# Recognizing a Tyrosine and Its Neighbors on a PadR Regulator

A tyrosine projected from a helix at the middle of this binding site, with a phenylalanine and a proline nearby and basic side chains around the rim. It belonged to the target, a transcription regulator PadR N-terminal domain-containing protein from Synergistaceae.

Target sequence: MRSNNMKKCACRGSFLERFIQPSILLLLNEEPMHGFSILKRLYKSDIMDYSSIDPTGLYRTLKKMEEAGLLASRLETENPLQTKRIYEITQEGRICLVFWKSTLLDYMAKIERLANAIPDKIEDGM

Starting minibinder, 73 residues: GPLDEEAVMEGWDEEEKRAFRSMVRDFARALNDGKTSKKELREYEELLIDFLQNIGKTEAEAKEIAQQVKDSQ

Backbone model:
Amino acid sequence: MRSNNMKKCACRGSFLERFIQPSILLLLNEEPMHGFSILKRLYKSDIMDYSSIDPTGLYRTLKKMEEAGLLASRLETENPLQTKRIYEITQEGRICLVFWKSTLLDYMAKIERLANAIPDKIEDGM
Amino acid sequence: GPLDEEAVMEGWDEEEKRAFRSMVRDFARALNDGKTSKKELREYEELLIDFLQNIGKTEAEAKEIAQQVKDSQ
Repeated sequence: MRSNNMKKCACRGSFLERFIQPSILLLLNEEPMHGFSILKRLYKSDIMDYSSIDPTGLYRTLKKMEEAGLLASRLETENPLQTKRIYEITQEGRICLVFWKSTLLDYMAKIERLANAIPDKIEDGM
Repeated sequence: GPLDEEAVMEGWDEEEKRAFRSMVRDFARALNDGKTSKKELREYEELLIDFLQNIGKTEAEAKEIAQQVKDSQ
């Protein structure tokens, strides 16, 4: 009996969780929005494949980013019975977003060097 | 279960329904885990309430739904 729902190899994995924060900052740099709008925009992203983002994880990330001062939120009332939480990027969040650009470009250079060190060939027998 | 998820989700699109089911499942699992702190449980509850308000529930409705999740465990 096997209880394997594990991913078998990191080589097929995705590092989407590591890039979700700059993606959130990028969206909120365009306009403030509530959390479900952020989720829907991430699901439709042309930049990264976020089609399987965990909604609880996203909301937890938003709260952590707010606690870190990268986002702020406010309550917006459409009518007396409906209040929605709107997130917006802070000045610290904009600074963080600019740092992300440099960090990502540096990662690209390092990843390229690692990829170039891997041989193209697979074992003979193919 | 005692929470009528279909009634809560009436009129929602599939993305909204999927997100709600996922968040309810996560909260219910945490409530039953025995390893989740009271502080962390409050965070799960707050996240669910915020989500429900963001898609149009009133604060009172969202709190009632979250209470129903707790009561059904």

The binder's second helix lay against the target's F36, P55 and T56. Its third crossed the tyrosine, Y59, and reached the strand carrying T83 and R85. All structures and outcomes here were computed rather than measured, and may not hold in reality.

## The face around Y59

The first candidate changed R to D at position 29 and L to E at position 47. R29 had no lasting target contact, while L47 rested against the target's Y59 and R60. Computed binding went up, and both mutations were kept. E47 preserved that packing and added a salt bridge to R60, while the binder's D50 gained hydrogen bonds to Y59 and the R85 backbone. Charge pairing plausibly helped, although neither mutation was tested alone.

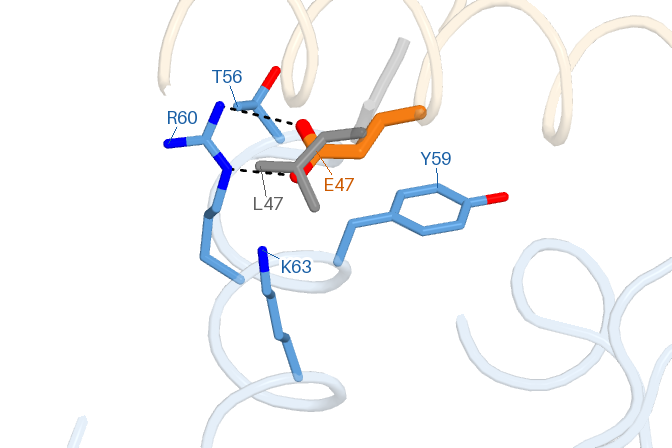
L to E at position 47 beside target Y59 and R60, with the old side chain gray, the new one orange and target residues blue. The close-ups each come from a single predicted structure, whose polar contacts are dashed; the text counts only contacts that most of the models share.

Next came A to S at position 19, F to T at position 51 and Q to R at position 53. On the target, A19 had touched P55, F51 had met F36 and Y59, and Q53 had hydrogen-bonded to the T83 backbone. This candidate ranked far lower and was dropped. It could not be placed reliably on the target, perhaps because two nonpolar contacts had turned polar.

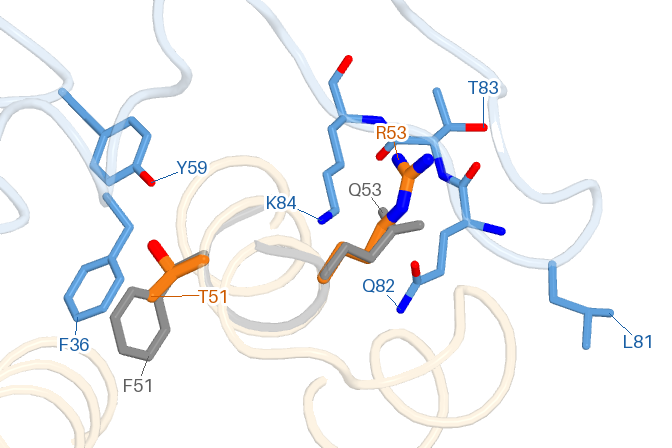
Q to R at position 53 and F to T at position 51, overlaid on the earlier pose near target F36, Y59 and T83.

A single mutation, F to I at position 51, replaced the ring lying against the target's F36 and Y59. Computed binding rose sharply, making this the best design so far. I51 touched both aromatics, and the binder's Q53 gained contacts with Q82 and K84, although salt bridges to the target's K40 disappeared. A compact hydrophobic side chain may have let the helix settle differently in this sequence.

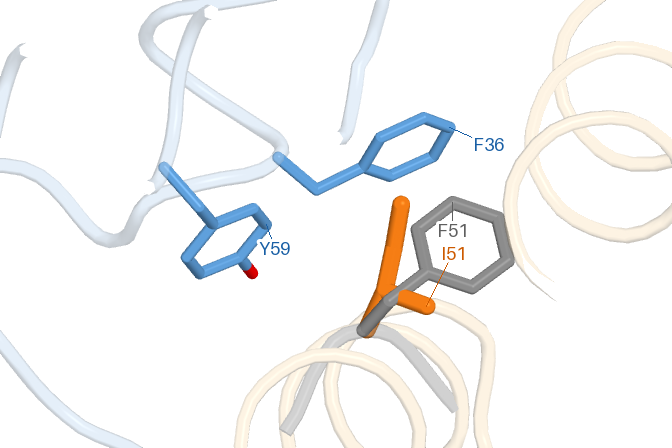
F to I at position 51 against target F36 and Y59.

M to I at position 23 was paired with E to K at position 47. Both old residues touched the target's Y59, and M23 also reached P55. The pair underperformed badly in silico and was discarded. No dependable complex emerged; lysine may have been repelled by the target's R60, or branched isoleucine may have fitted poorly.

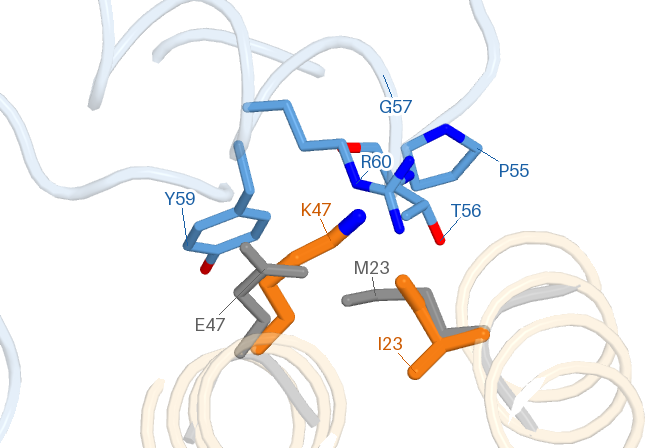
E to K at position 47 and M to I at position 23, overlaid on the earlier pose near target P55, Y59 and R60.

## F36 and the nonpolar patch

Another candidate combined E to M at position 47 with N to L at position 54. E47 lay against the target's Y59, while N54 touched F36 and hydrogen-bonded to its backbone. Computed binding fell steeply, and neither mutation stayed. The binding geometry was uncertain, but leucine's side chain cannot form that hydrogen bond, a possible cause.

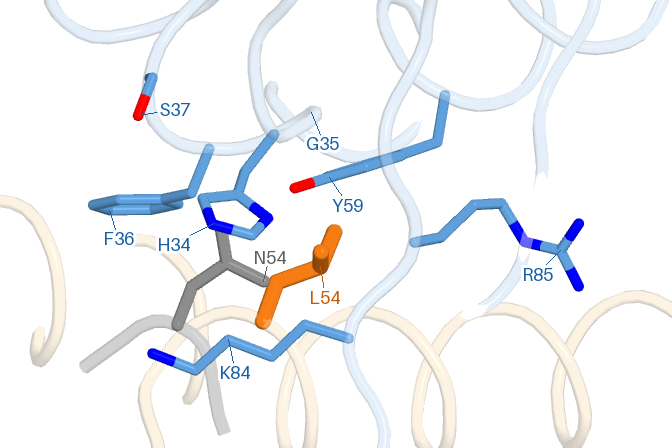
N to L at position 54 near target G35, F36 and Y59.

E to R at position 16 and E to A at position 43 removed acids that touched the target's F36 and K63, respectively. The result ranked far below the best design so far, with no convincing placement. Making the binder more positive probably suited the basic rim poorly.

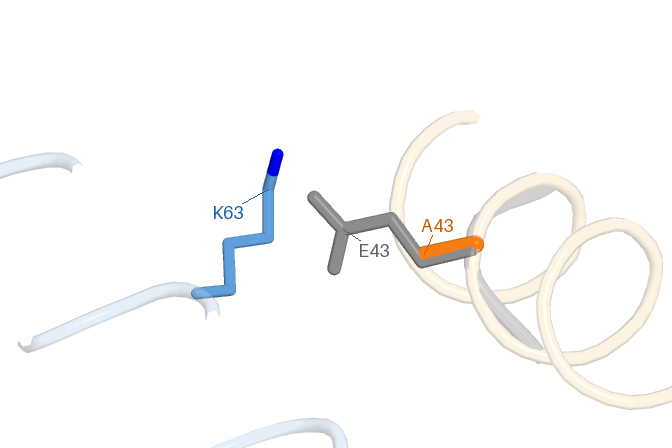
E to A at position 43, overlaid on the earlier pose beside target K63.

I to Q at position 51 altered only the residue against the target's F36 and Y59. Computed binding dropped heavily, and the binder's position became uncertain. The likely cost was placing a polar amide where the two rings favored hydrocarbon.

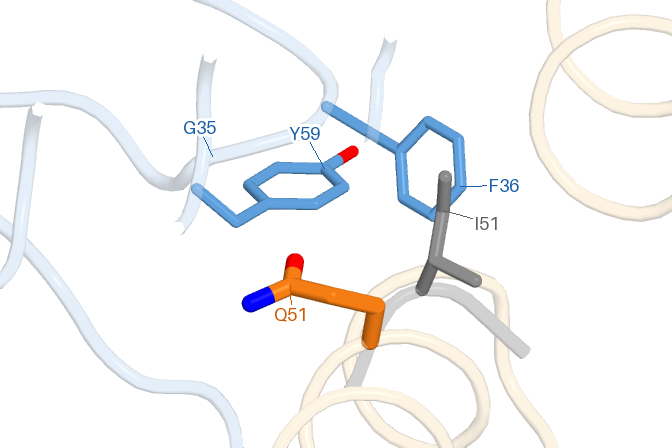
I to Q at position 51 beside target F36 and Y59.

M to E at position 23 put a carboxylate where methionine had contacted the target's P55 and Y59. This mutation alone ranked far lower and left no trustworthy arrangement. Stripping water from a charge against those rings was presumably expensive.

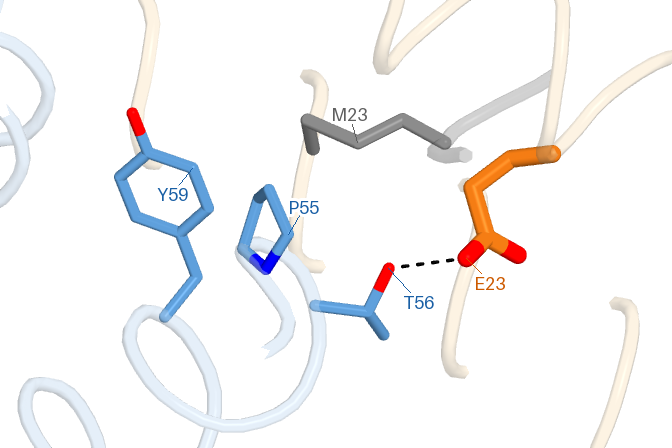
M to E at position 23 near target P55, T56 and Y59.

## Hydrogen bonds bordering the aromatic rings

Three mutations came together: D to H at position 26, Y to E at position 44 and N to I at position 54. The old residues had hydrogen-bonded to the target's T56, R60 and F36 backbone, respectively. In silico, the candidate greatly underperformed. Its contacts could not be assigned, though disturbing several polar anchors at once offered a plausible explanation.

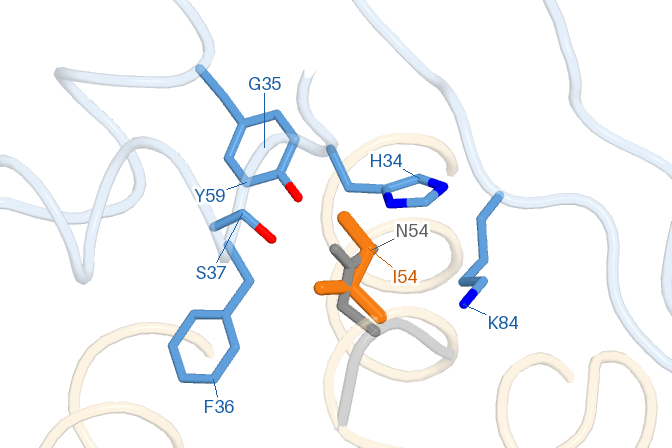
N to I at position 54, overlaid on the earlier pose near target G35, F36 and Y59.

M to L at position 23 accompanied D to F at position 50. M23 had touched the target's P55 and Y59, and D50 had hydrogen-bonded to Y59 and the R85 backbone. Computed binding went far down, and no reliable complex was found. Phenylalanine could not replace those bonds, and leucine may also have lacked methionine's reach.

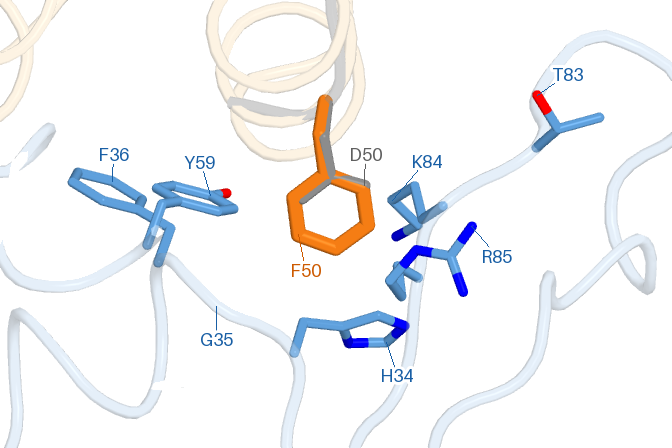
D to F at position 50, overlaid on the earlier pose near target Y59 and R85.

The following candidate carried E to Q at position 47 and I to R at position 51. Both old side chains met the target's Y59, and I51 also met F36. It ranked much lower, without a settled placement, so the E47 and I51 design remained in use. Arginine in the nonpolar patch was the likelier culprit, given the earlier result with glutamine at position 51.

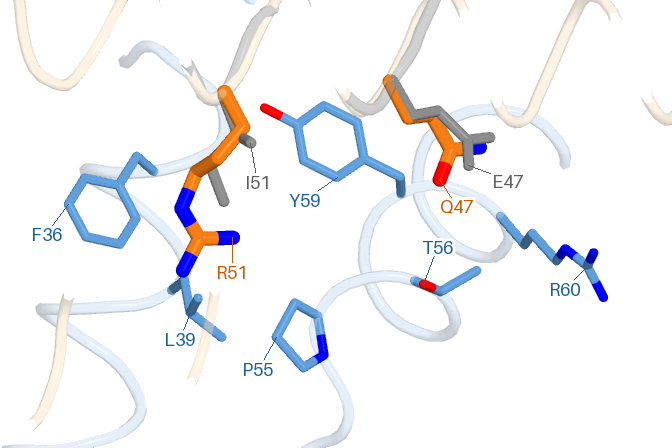
I to R at position 51 and E to Q at position 47, overlaid on the earlier pose near target F36, Y59 and R60.

E to F at position 47, I to F at position 51 and N to D at position 54 were then combined. On the target, E47 had touched Y59, I51 both aromatics, and N54 F36 and its backbone. This candidate outperformed the best design so far in silico, and all three mutations were carried forward.

F47 spread across the target's Y59, R60 and K63, while F51 retained both aromatic contacts. The binder's D54 hydrogen-bonded to Y59 and the backbone of G35 and F36, and its own backbone bonded to K84. Carboxylates suit the exposed backbone NH groups at the start of a helix, so this fit and the broader packing may both have helped. Since isoleucine had earlier outranked phenylalanine at position 51, the restored ring could not be credited.

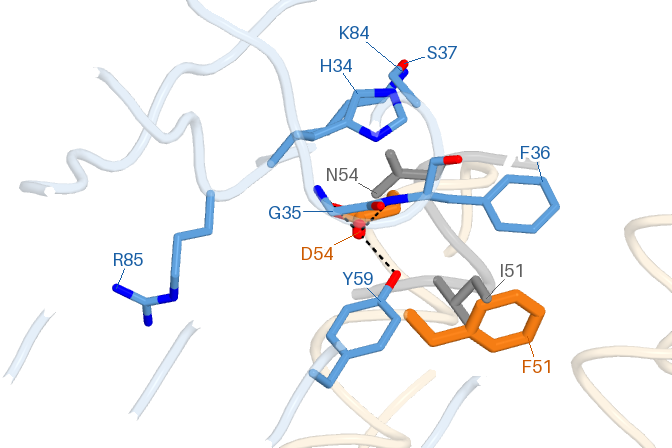
N to D at position 54 and I to F at position 51 near target G35, F36, Y59 and K84.

## The charged rim

D to E at position 26 came with Y to G at position 44. D26 had hydrogen-bonded to T56 near the target's own D54, while Y44 had touched T56 and bonded to R60. Computed binding was essentially unchanged, and the pair was not adopted. E26 reproduced the aspartate's contacts, whereas G44 made no stable ones, suggesting that the binder's tyrosine was dispensable here.

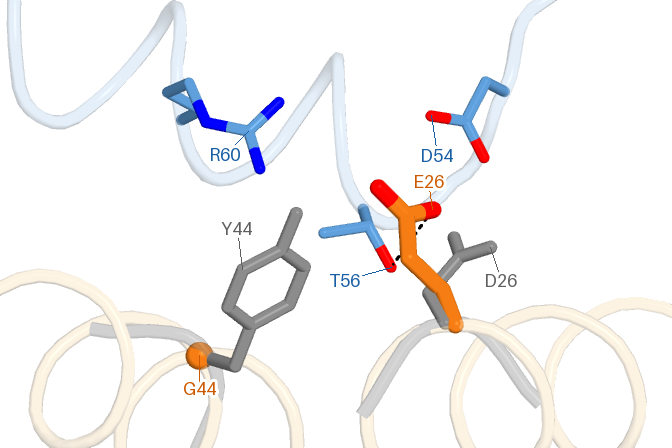
D to E at position 26 and Y to G at position 44 near target D54, T56 and R60.

E to R at position 15 was joined by E to L at position 16. E15 had only grazed the target's F36, K40, Y43 and K44, while E16 leaned on F36. The candidate ranked lower and was set aside. L16 kept the F36 contact, and R15 met Y43 but approached the positive K44. Repulsion, or the loss of two acids beside the lysines, may have been responsible.

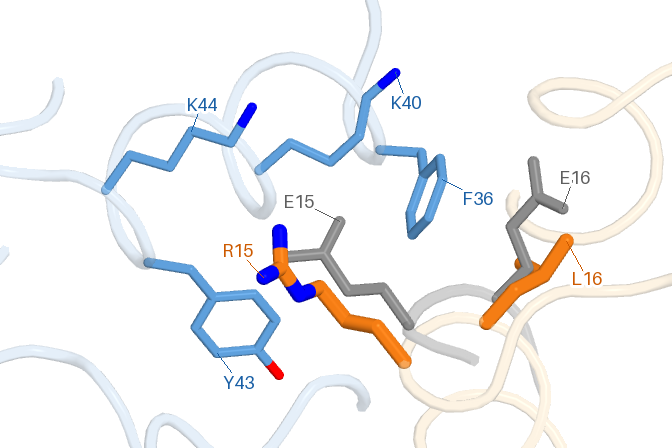
E to R at position 15 and E to L at position 16 near target F36, Y43 and K44.

F to V at position 47 shrank the side chain spanning the target's Y59, R60 and K63. The ranking hardly moved, and F47 stayed. Valine reached the same residues, while the binder's E40 and E43 formed salt bridges with R60. An aromatic ring therefore appeared unnecessary.

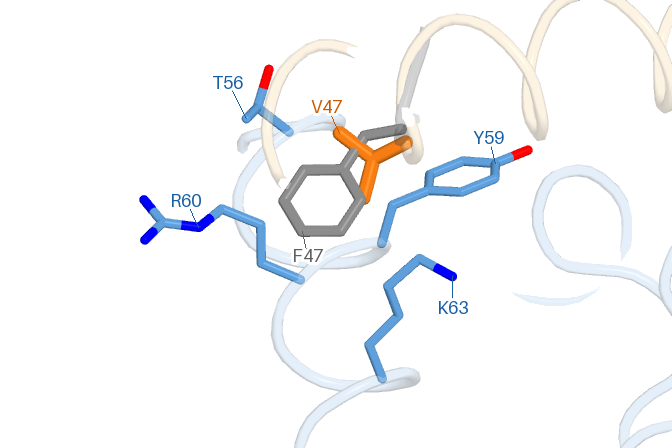
F to V at position 47 against target Y59, R60 and K63.

A further candidate changed E to D at position 15, E to G at position 16 and D to N at position 26. E15 had skimmed the target's rim, E16 had touched F36, and D26 had bonded to T56. It performed about equally in silico and was not retained. D15 contacted Y43, G16 only brushed F36, and N26 hydrogen-bonded to the target's D54 and T56. Relief of repulsion between acids may have offset lost packing, or each mutation may have mattered little.

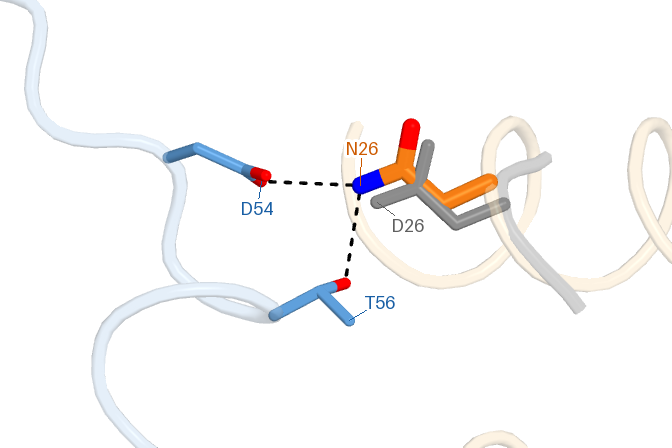
D to N at position 26 beside target D54 and T56.

E to D at position 15 was also tried alone, shortening the acid that lightly touched the target's F36, K40, Y43 and K44. Computed binding held level, so E15 remained. D15 made only glancing contact with F36 and Y43, consistent with a peripheral position that accepted either acid.

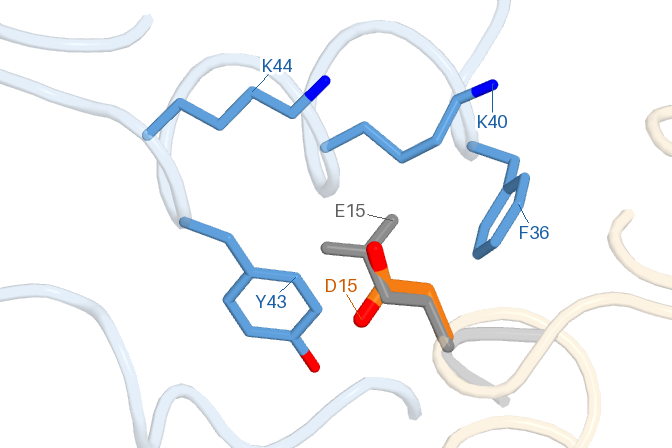
E to D at position 15 near target F36, K40, Y43 and K44.

## The whole interface

The best design overall ranked far higher than the start. It carried R to D at position 29, L to F at position 47 and N to D at position 54, with position 51 back at phenylalanine.

Final sequence: GPLDEEAVMEGWDEEEKRAFRSMVRDFADALNDGKTSKKELREYEEFLIDFLQDIGKTEAEAKEIAQQVKDSQ

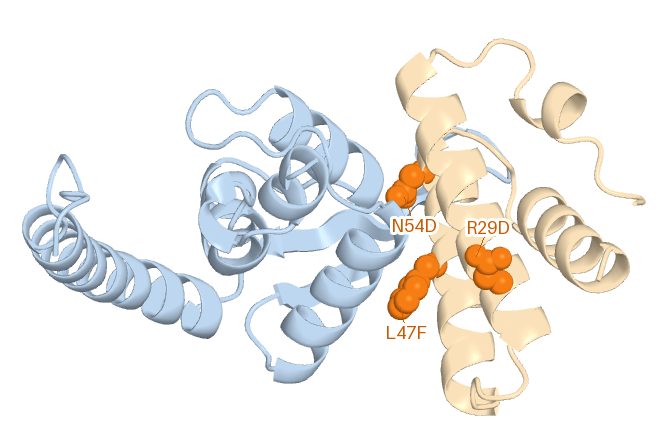
The final complex, with the target pale blue, the binder pale orange and side chains that differ from the start as orange spheres.

The predictions favored a nonpolar center over the target's F36, P55 and Y59: methionine at binder position 23 and phenylalanine or isoleucine at position 51. At position 47, phenylalanine and valine served similarly against Y59, R60 and K63. Around this center they favored polar anchors, with the binder's D50 paired to the target's R85 and its D54 bonded to the backbone of G35 and F36, although neither position was varied alone. Binder positions 26 and 44 tolerated some substitutions in the final design.

The clearest things to avoid, by prediction, were a polar side chain at position 51 and an acid at position 23. Combined mutations also argued against hydrophobic replacements at positions 50 and 54, and against added positive charge facing the target's basic rim.